The binder covers a stretch of exposed strand edges, with hydrophobic side chains alongside, on protease synthase and sporulation protein PAI 2 from Burkholderiales. It is a 76-residue minibinder that meets this surface with two strands, two helices and their loops.

Target sequence: MYLPPQFRCDDPAIAAELMRAHPFASLISADHDGLPFVTHLALHLQEHEGGWVLLGHVAKGNPHGRHLQARPWAVVTFLGPHAYLAPAVYLDRKDRLGLPREQSPDATM

Starting binder: LSFKERAKRLLRKIKKAYKEIFGEDPDVRDVDARIPYSGRPGKVFIFDLPEDDEKSVKFVKKMYEVMEEVKEEEKQ

A model of the two together, with the target as the first chain:
Amino acid sequence: MYLPPQFRCDDPAIAAELMRAHPFASLISADHDGLPFVTHLALHLQEHEGGWVLLGHVAKGNPHGRHLQARPWAVVTFLGPHAYLAPAVYLDRKDRLGLPREQSPDATM
Amino acid sequence: LSFKERAKRLLRKIKKAYKEIFGEDPDVRDVDARIPYSGRPGKVFIFDLPEDDEKSVKFVKKMYEVMEEVKEEEKQ
């Protein structure tokens, strides 16, 4: 994901604080046909040493659960109170999804 | 404890709460993710919940309680 410099948050502590206060997020992954599928949900952050856990839920009728079972990777972006905490930024081919490891189940962190 | 071990511990406790409320094991998605602006590695756990079910409301409340319990335990 490309973020213009004026929209970047470089301080993880500030980002975590905003995510805790504004837990509304977009979960973005590929469906079976390779098209983007988006679910808007609450994702609740818990910080741990060495990484972050996000906890959320979807309705059983939402097909996104099946997409993630088949392809367990996603991009997560948060909507802050002024829409710039975690903007959806369209990427060029080389970094369009913002997370190079987000392709396969064996992707590293 | 490593990050992976802490994440698994949290997940186990939440799954236990699900089973106590629903009487069955949960459907949960364990997803590797990067949060774009943070650069930190992450895990996303997403529970499939029945709609219009008071047990789902109970579960979400319990999930928050478990998160707070684990947070307090890790301060020690």
């Amino acid at each position: 994901m490309y973020l213009p410099p004026q929209f970047r948050c470089d301080d993880p502590a500030i980002a975590a604080e905003l995510m805790r206060a504004h837990p509304f997020a977009s979960l973005i992954s590929a469906d079976h046909d390779g098209l983007p599928f988006v679910t808007h949900l609450a994702l609740h952050l818990q910080e741990h040493e060495g990484g972050w856990v996000l906890l959320g839920h979807v309705a059983k009728g939402n097909p996104h659960g099946r997409h993630l079972q088949a392809r367990p990777w996603a991009v997560v972006t948060f909507l802050g109170p002024h829409a710039y905490l975690a903007p959806a930024v369209y990427l060029d081919r080389k970094d369009r999804l913002g997370l190079p490891r987000e392709q396969s189940p064996d992707a590293t962190m | 404890l490593s990050f992976k071990e802490r994440a698994k511990r949290l997940l186990r406790k939440i799954k236990k709460a699900y089973k106590e409320i629903f009487g069955e094991d949960p459907d949960v998605r364990d997803v590797d993710a990067r949060i774009p602006y943070s650069g930190r590695p992450g895990k996303v756990f997403i529970f499939d919940l029945p709609e219009d079910d008071e047990k789902s409301v109970k579960f979400v409340k319990k999930m928050y309680e478990v998160m707070e319990e684990v947070k307090e335990e890790e301060k020690q």

All structures here are modelled, and their effects on binding are computed rather than measured. Each candidate alters the current lead, the best binder so far.

## Candidate 1: the loop between the strands

Binder S38 rests against target W52, which binder R40 only grazes. What happens with S38->A and R40->L?

The pair is predicted to stabilize the complex, and this becomes the current lead. Both new side chains lie against target W52. Leucine plausibly suits that aromatic ring better than arginine does, though either replacement could be responsible.

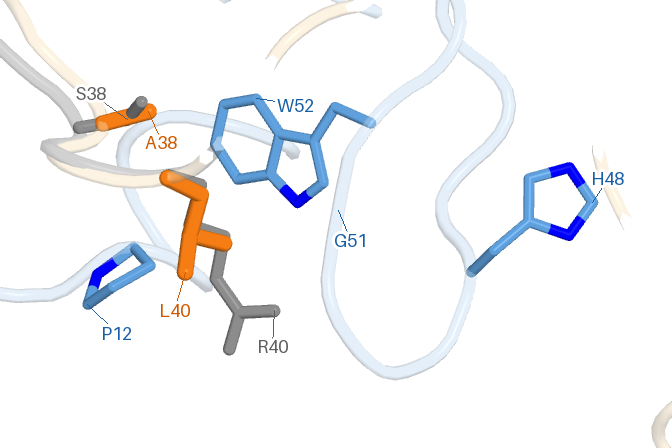
S38->A and R40->L near target W52, with old side chains gray, new ones orange and target residues blue. Each close-up shows one of several predicted models, with close polar atoms joined by dashes; the text counts only contacts that most of the models share.

## Candidate 2: the second strand

Binder K43 and F45 form backbone hydrogen bonds along target W52 to G56, and F45 covers target V53 and L55. How do K43->Y and F45->L fare?

Predicted binding is about unchanged, so the current lead stays. The binder shifts and its tyrosine reaches target D95, R96 and L97, but the backbone pairing survives, which may explain the tolerance.

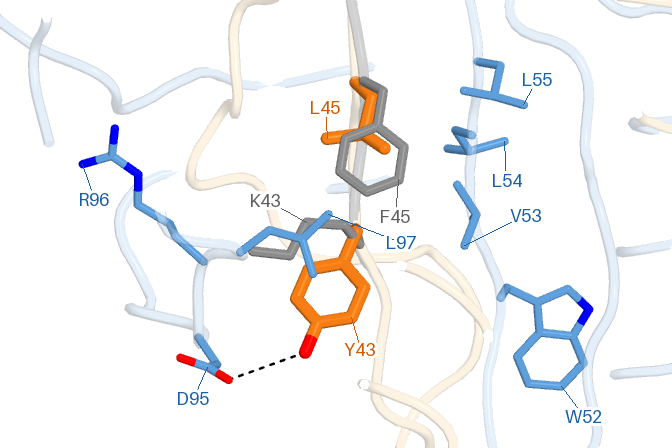
K43->Y and F45->L near target V53, L55 and D95, with the old binder overlaid on the new pose.

## Candidate 3: leaving the first strand

Binder R34 pairs its backbone with target A74 and V76, while binder Y37 touches target F78. What follows from R34->K and Y37->F?

The result is a poorer predicted binder. The phenylalanine finds target A15, M19 and W52, but the lysine holds no steady contact, so lost strand pairing may be the cost.

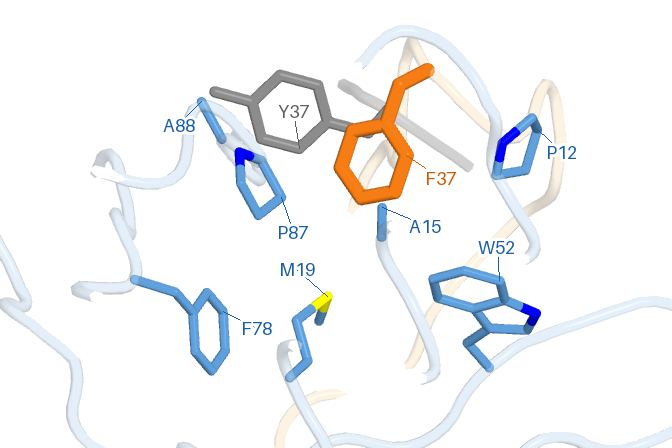
Y37->F near target A15, M19, W52 and F78.

## Candidate 4: position 44

Binder V44 sits against target L54. What does V44->I do?

It is computed to be unfavorable. Isoleucine still meets L54, but binder V31 loses target L68 and W73, and binder D32 loses its backbone bond to target P72. The added bulk may nudge the first strand aside.

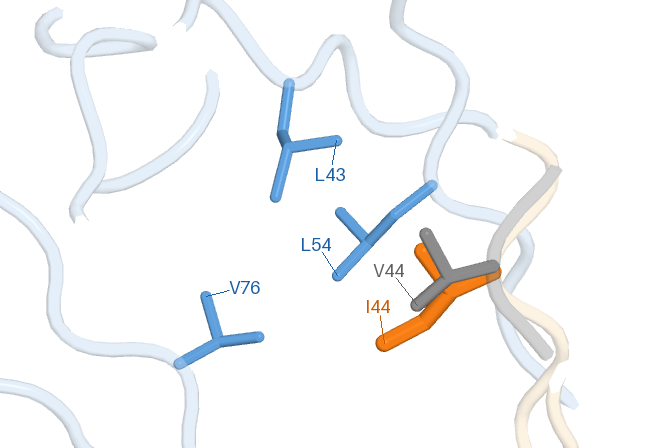
V44->I beside target L43, L54 and V76.

## Candidate 5: along the second strand

Binder I46 touches target L27 and G56 to V58, while binder F47 and L49 pair with the target backbone from G56 to K60. What about I46->N, F47->S and L49->A?

They are predicted to destabilize the complex severely, and the binder can no longer be placed reliably. Stripping these hydrophobic side chains probably undermines the strand, the fold or both.

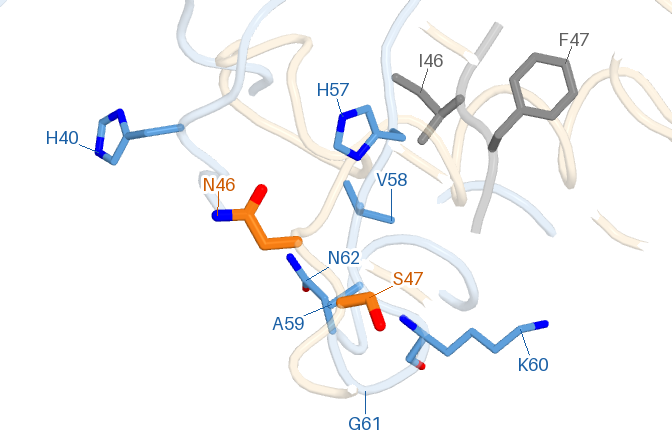
I46->N and F47->S, overlaid on the earlier pose near target H57 and V58.

## Candidate 6: helix, strand and loop

Binder F3 covers target H48 and G50 to V53, binder F45 meets target V53 and L55, and binder P50 touches target K60. How do F3->M, F45->A and P50->I perform?

This is a far poorer predicted binder, with no trustworthy bound arrangement. Losing both rings around target V53 is a plausible cause, but the replacements cannot be separated.

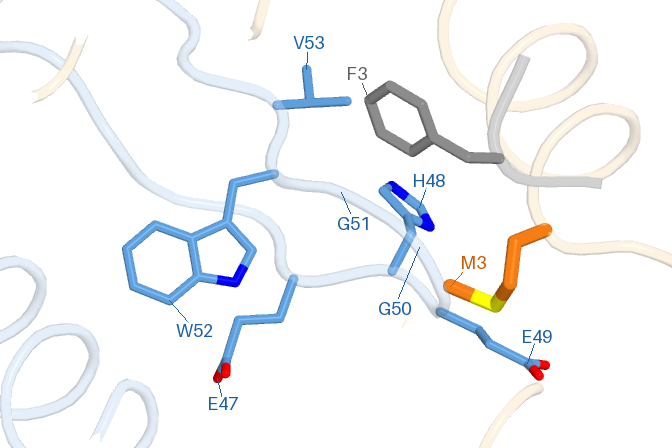
F3->M, overlaid on the earlier pose near target H48, W52 and V53.

## Candidate 7: the second strand and its flanking loops

Binder Y37 touches target F78, binder F45 covers target V53 and L55, and binder E51 meets target A59. What comes of Y37->H, F45->L and E51->Y?

The combination is predicted to diminish binding. Leucine keeps the old contacts, histidine only brushes target C9, and the new tyrosine finds no steady partner. The loops therefore look the likelier cause.

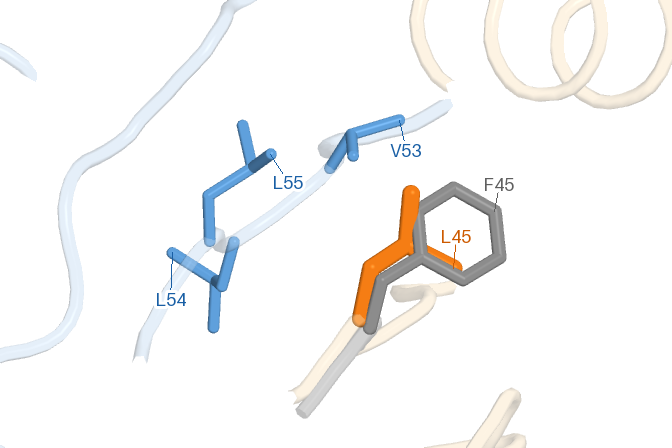
F45->L beside target V53, L54 and L55.

## Candidate 8: position 48

Binder D48 makes only glancing contact with target V58, K60 and G65. What is the effect of D48->F?

It is predicted to boost binding and is carried into the current lead. The ring settles against target V58, K60, H64 and G65, probably burying surface that the short, charged aspartate leaves open.

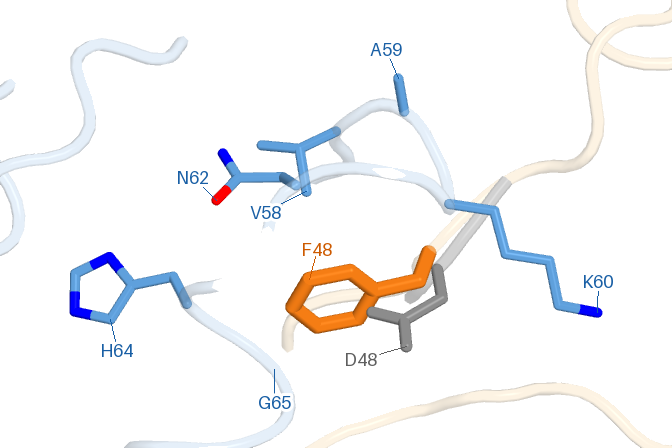
D48->F among target V58, K60, H64 and G65.

## Candidate 9: position 32

Binder D32 forms backbone hydrogen bonds with target P72 and A74. How does the strand take D32->P?

The replacement is computed to be roughly neutral and is not kept. Proline has no amide hydrogen to donate, and only the bond to target A74 remains. Its rigidity, or a salt bridge from binder D27 to target K60, may compensate.

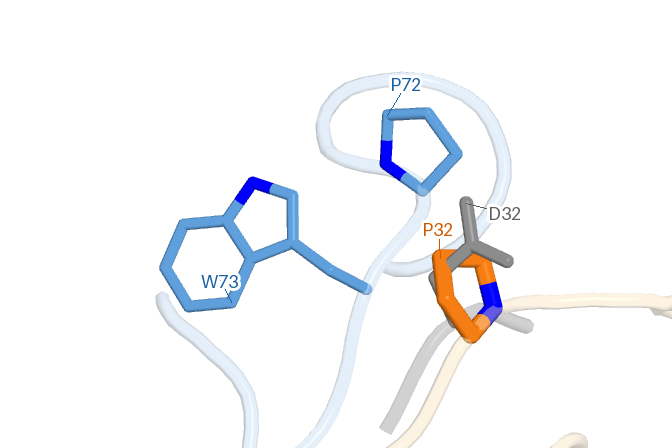
D32->P beside target P72 and W73.

## Candidate 10: two aromatic positions

Binder Y37 now just skims target C9 and A15, while binder F47 pairs with the backbone of target G56 and V58. Where do Y37->H and F47->L leave the design?

They are predicted to diminish binding greatly, leaving the binder's placement uncertain. Candidate 7 carries Y37->H with less harm, so suspicion falls on losing the F47 ring, though that is not tested alone.

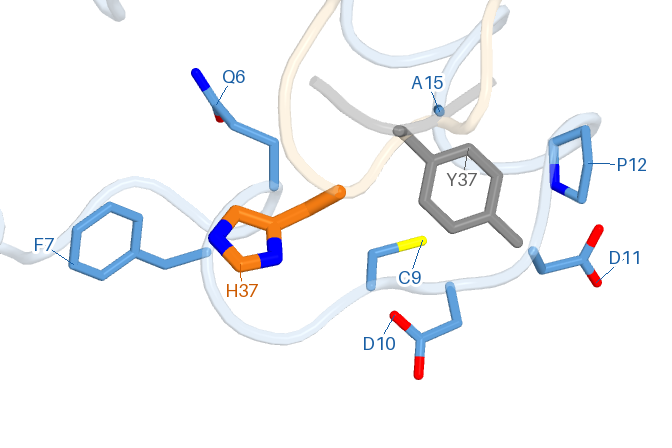
Y37->H near target C9, P12 and A15.

## Candidate 11: rearranging charges

Binder R29 hydrogen-bonds to target G65 and touches target L68 and Q69. Binder Y37 grazes the surface, and binder M67 lies on target H44, Q46 and L55. What do R29->T, Y37->D and M67->R bring?

The set is computed to be unfavorable. The binder shifts, threonine hardly reaches the target, aspartate sits near target D10, and arginine loses target H44. Charge repulsion and thinner packing could both contribute.

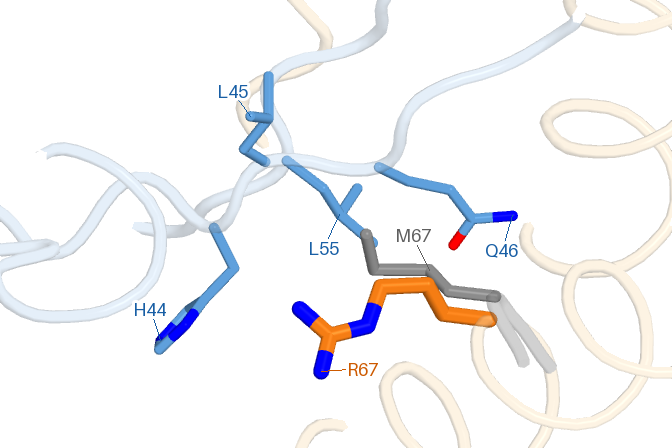
M67->R near target H44, Q46 and L55.

## Candidate 12: one position on each strand

Binder A33 lightly touches target A74 and V76, and binder F48 covers target V58, K60, H64 and G65. How do A33->M and F48->H compare?

They are predicted to destabilize the complex. In a shifted pose, methionine reaches target W52, L54 and V89, while histidine loses target H64 and G65. Crowding at one position or a smaller, more polar ring at the other may be responsible.

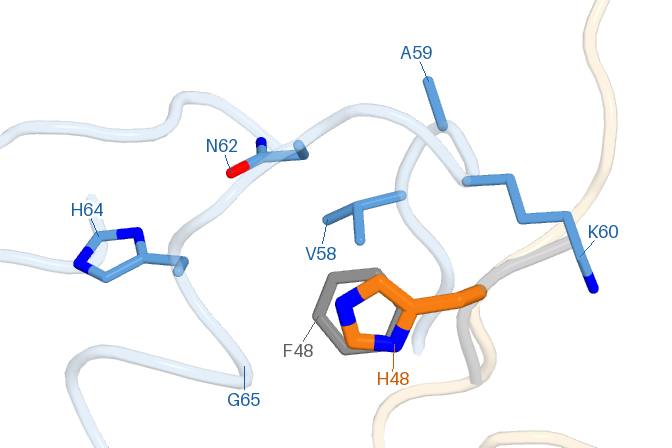
F48->H near target V58, K60, H64 and G65.

## Candidate 13: two acidic residues

Binder D30 scarcely meets target P72, while binder E74 hydrogen-bonds to target H48. What changes with D30->L and E74->Q?

This is an about equal predicted binder, and the current lead stands. Leucine remains peripheral and glutamine loses the hydrogen bond. New salt bridges from binder E24 and D27 to target K60 may offset that loss.

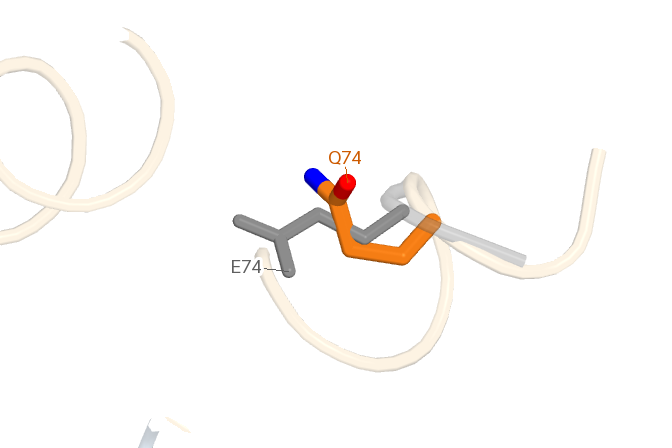
E74->Q, with the old binder overlaid on the new pose.

## Candidate 14: two hydrophobic residues

Binder V44 touches target L54, and binder M67 spans target H44, Q46 and L55. What results from V44->I and M67->V?

The pair is predicted to diminish binding. The pose shifts, isoleucine adds target L91, and valine retains only target Q46. Valine's shorter reach may matter, but V44->I is already unfavorable alone.

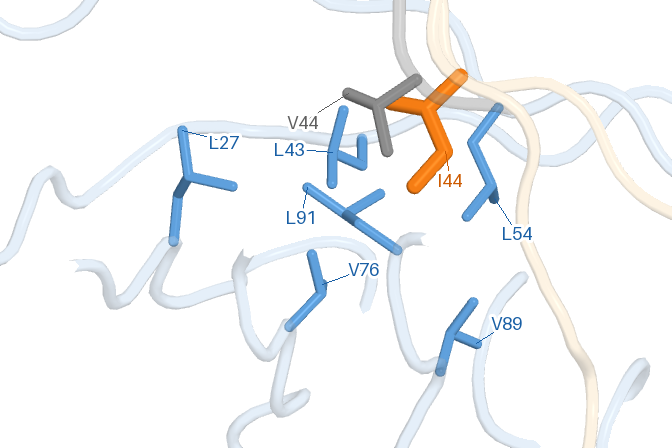
V44->I near target L27, L54 and L91.

## Candidate 15: position 74

Binder E74 reaches from the second helix to hydrogen-bond with target H48. How does E74->T fare?

It is computed to be unfavorable. Threonine only brushes target H48. Candidate 13 loses the same bond without a net penalty, so the bond alone does not explain this; threonine's weaker preference for helices may contribute.

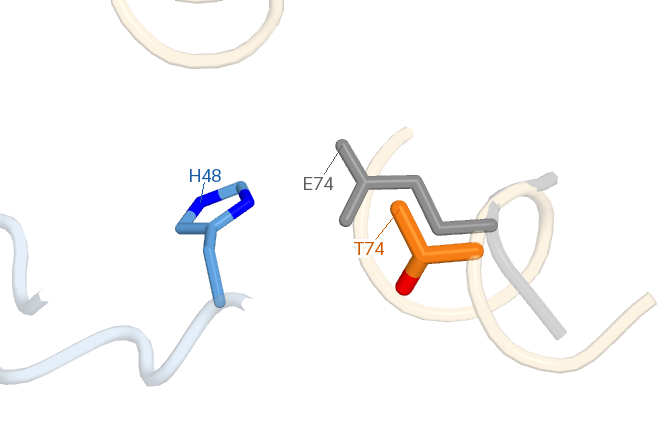
E74->T near target H48, with the old binder overlaid on the new pose.

## Candidate 16: both helices and the first strand

Binder L10 rests on target V53 and L55, binder D32 pairs with target P72 and A74, and binder K71 just reaches target Q46. What do L10->F, D32->P and K71->R do together?

They are predicted to stabilize the complex, and all three are kept. Phenylalanine covers target Q46, H48 and V53, proline keeps the bond to target A74, and arginine hydrogen-bonds to target Q46 and the L45 backbone. Since D32->P alone is about neutral, one or both helix replacements probably supply the gain.

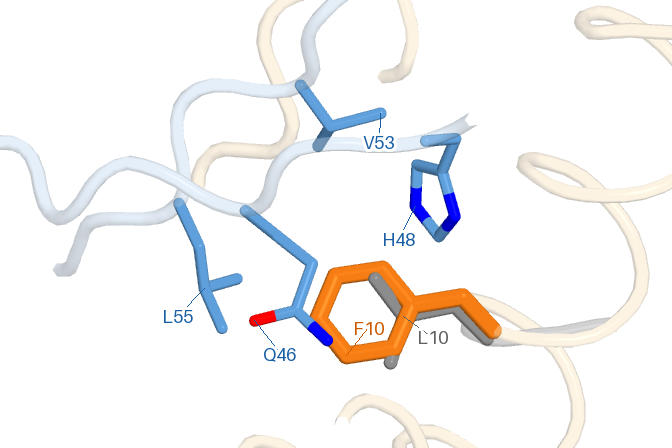
L10->F among target Q46, H48, V53 and L55.

## What this target wants

Candidate 16 is the best overall and a far better predicted binder than the start. It carries L10->F, D32->P, S38->A, R40->L, D48->F and K71->R.

Final binder: LSFKERAKRFLRKIKKAYKEIFGEDPDVRDVPARIPYAGLPGKVFIFFLPEDDEKSVKFVKKMYEVMEEVREEEKQ

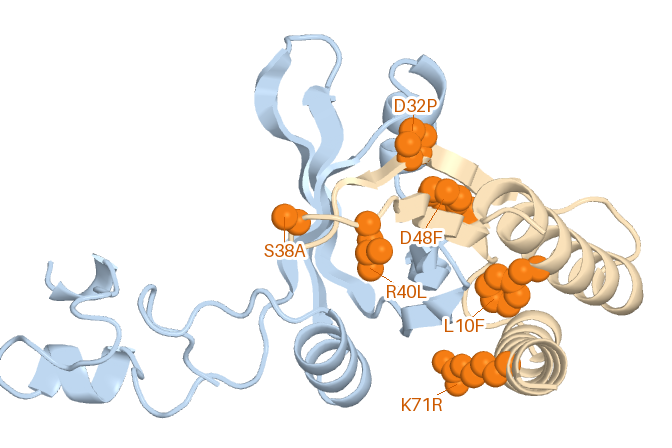
The final complex, with the target pale blue, the binder pale orange and side chains that differ from the start as orange spheres.

The predictions favor backbone pairing on two fronts: binder residues 41 to 49 along target W52 to K60, and binder residues 32 to 34 along target A74 to V76. They favor hydrophobic side chains on the binder's second strand, with compact valine at 44 and larger ones at 45 to 49. Phenylalanine at 48 is the one gain traced to a single replacement.

Less certainly, because these are tested in groups, they favor binder rings at 3 and 10 over target V53, nonpolar residues at 38 and 40 beside target W52, and methionine at 67 and arginine at 71 reaching target Q46.

In the binder, the predictions argue against extra bulk at 44, threonine at 74 and possibly an acid at 37. The largest predicted losses all come from combinations that shrink hydrophobic side chains on the second strand, although leucine can be tolerated at 45.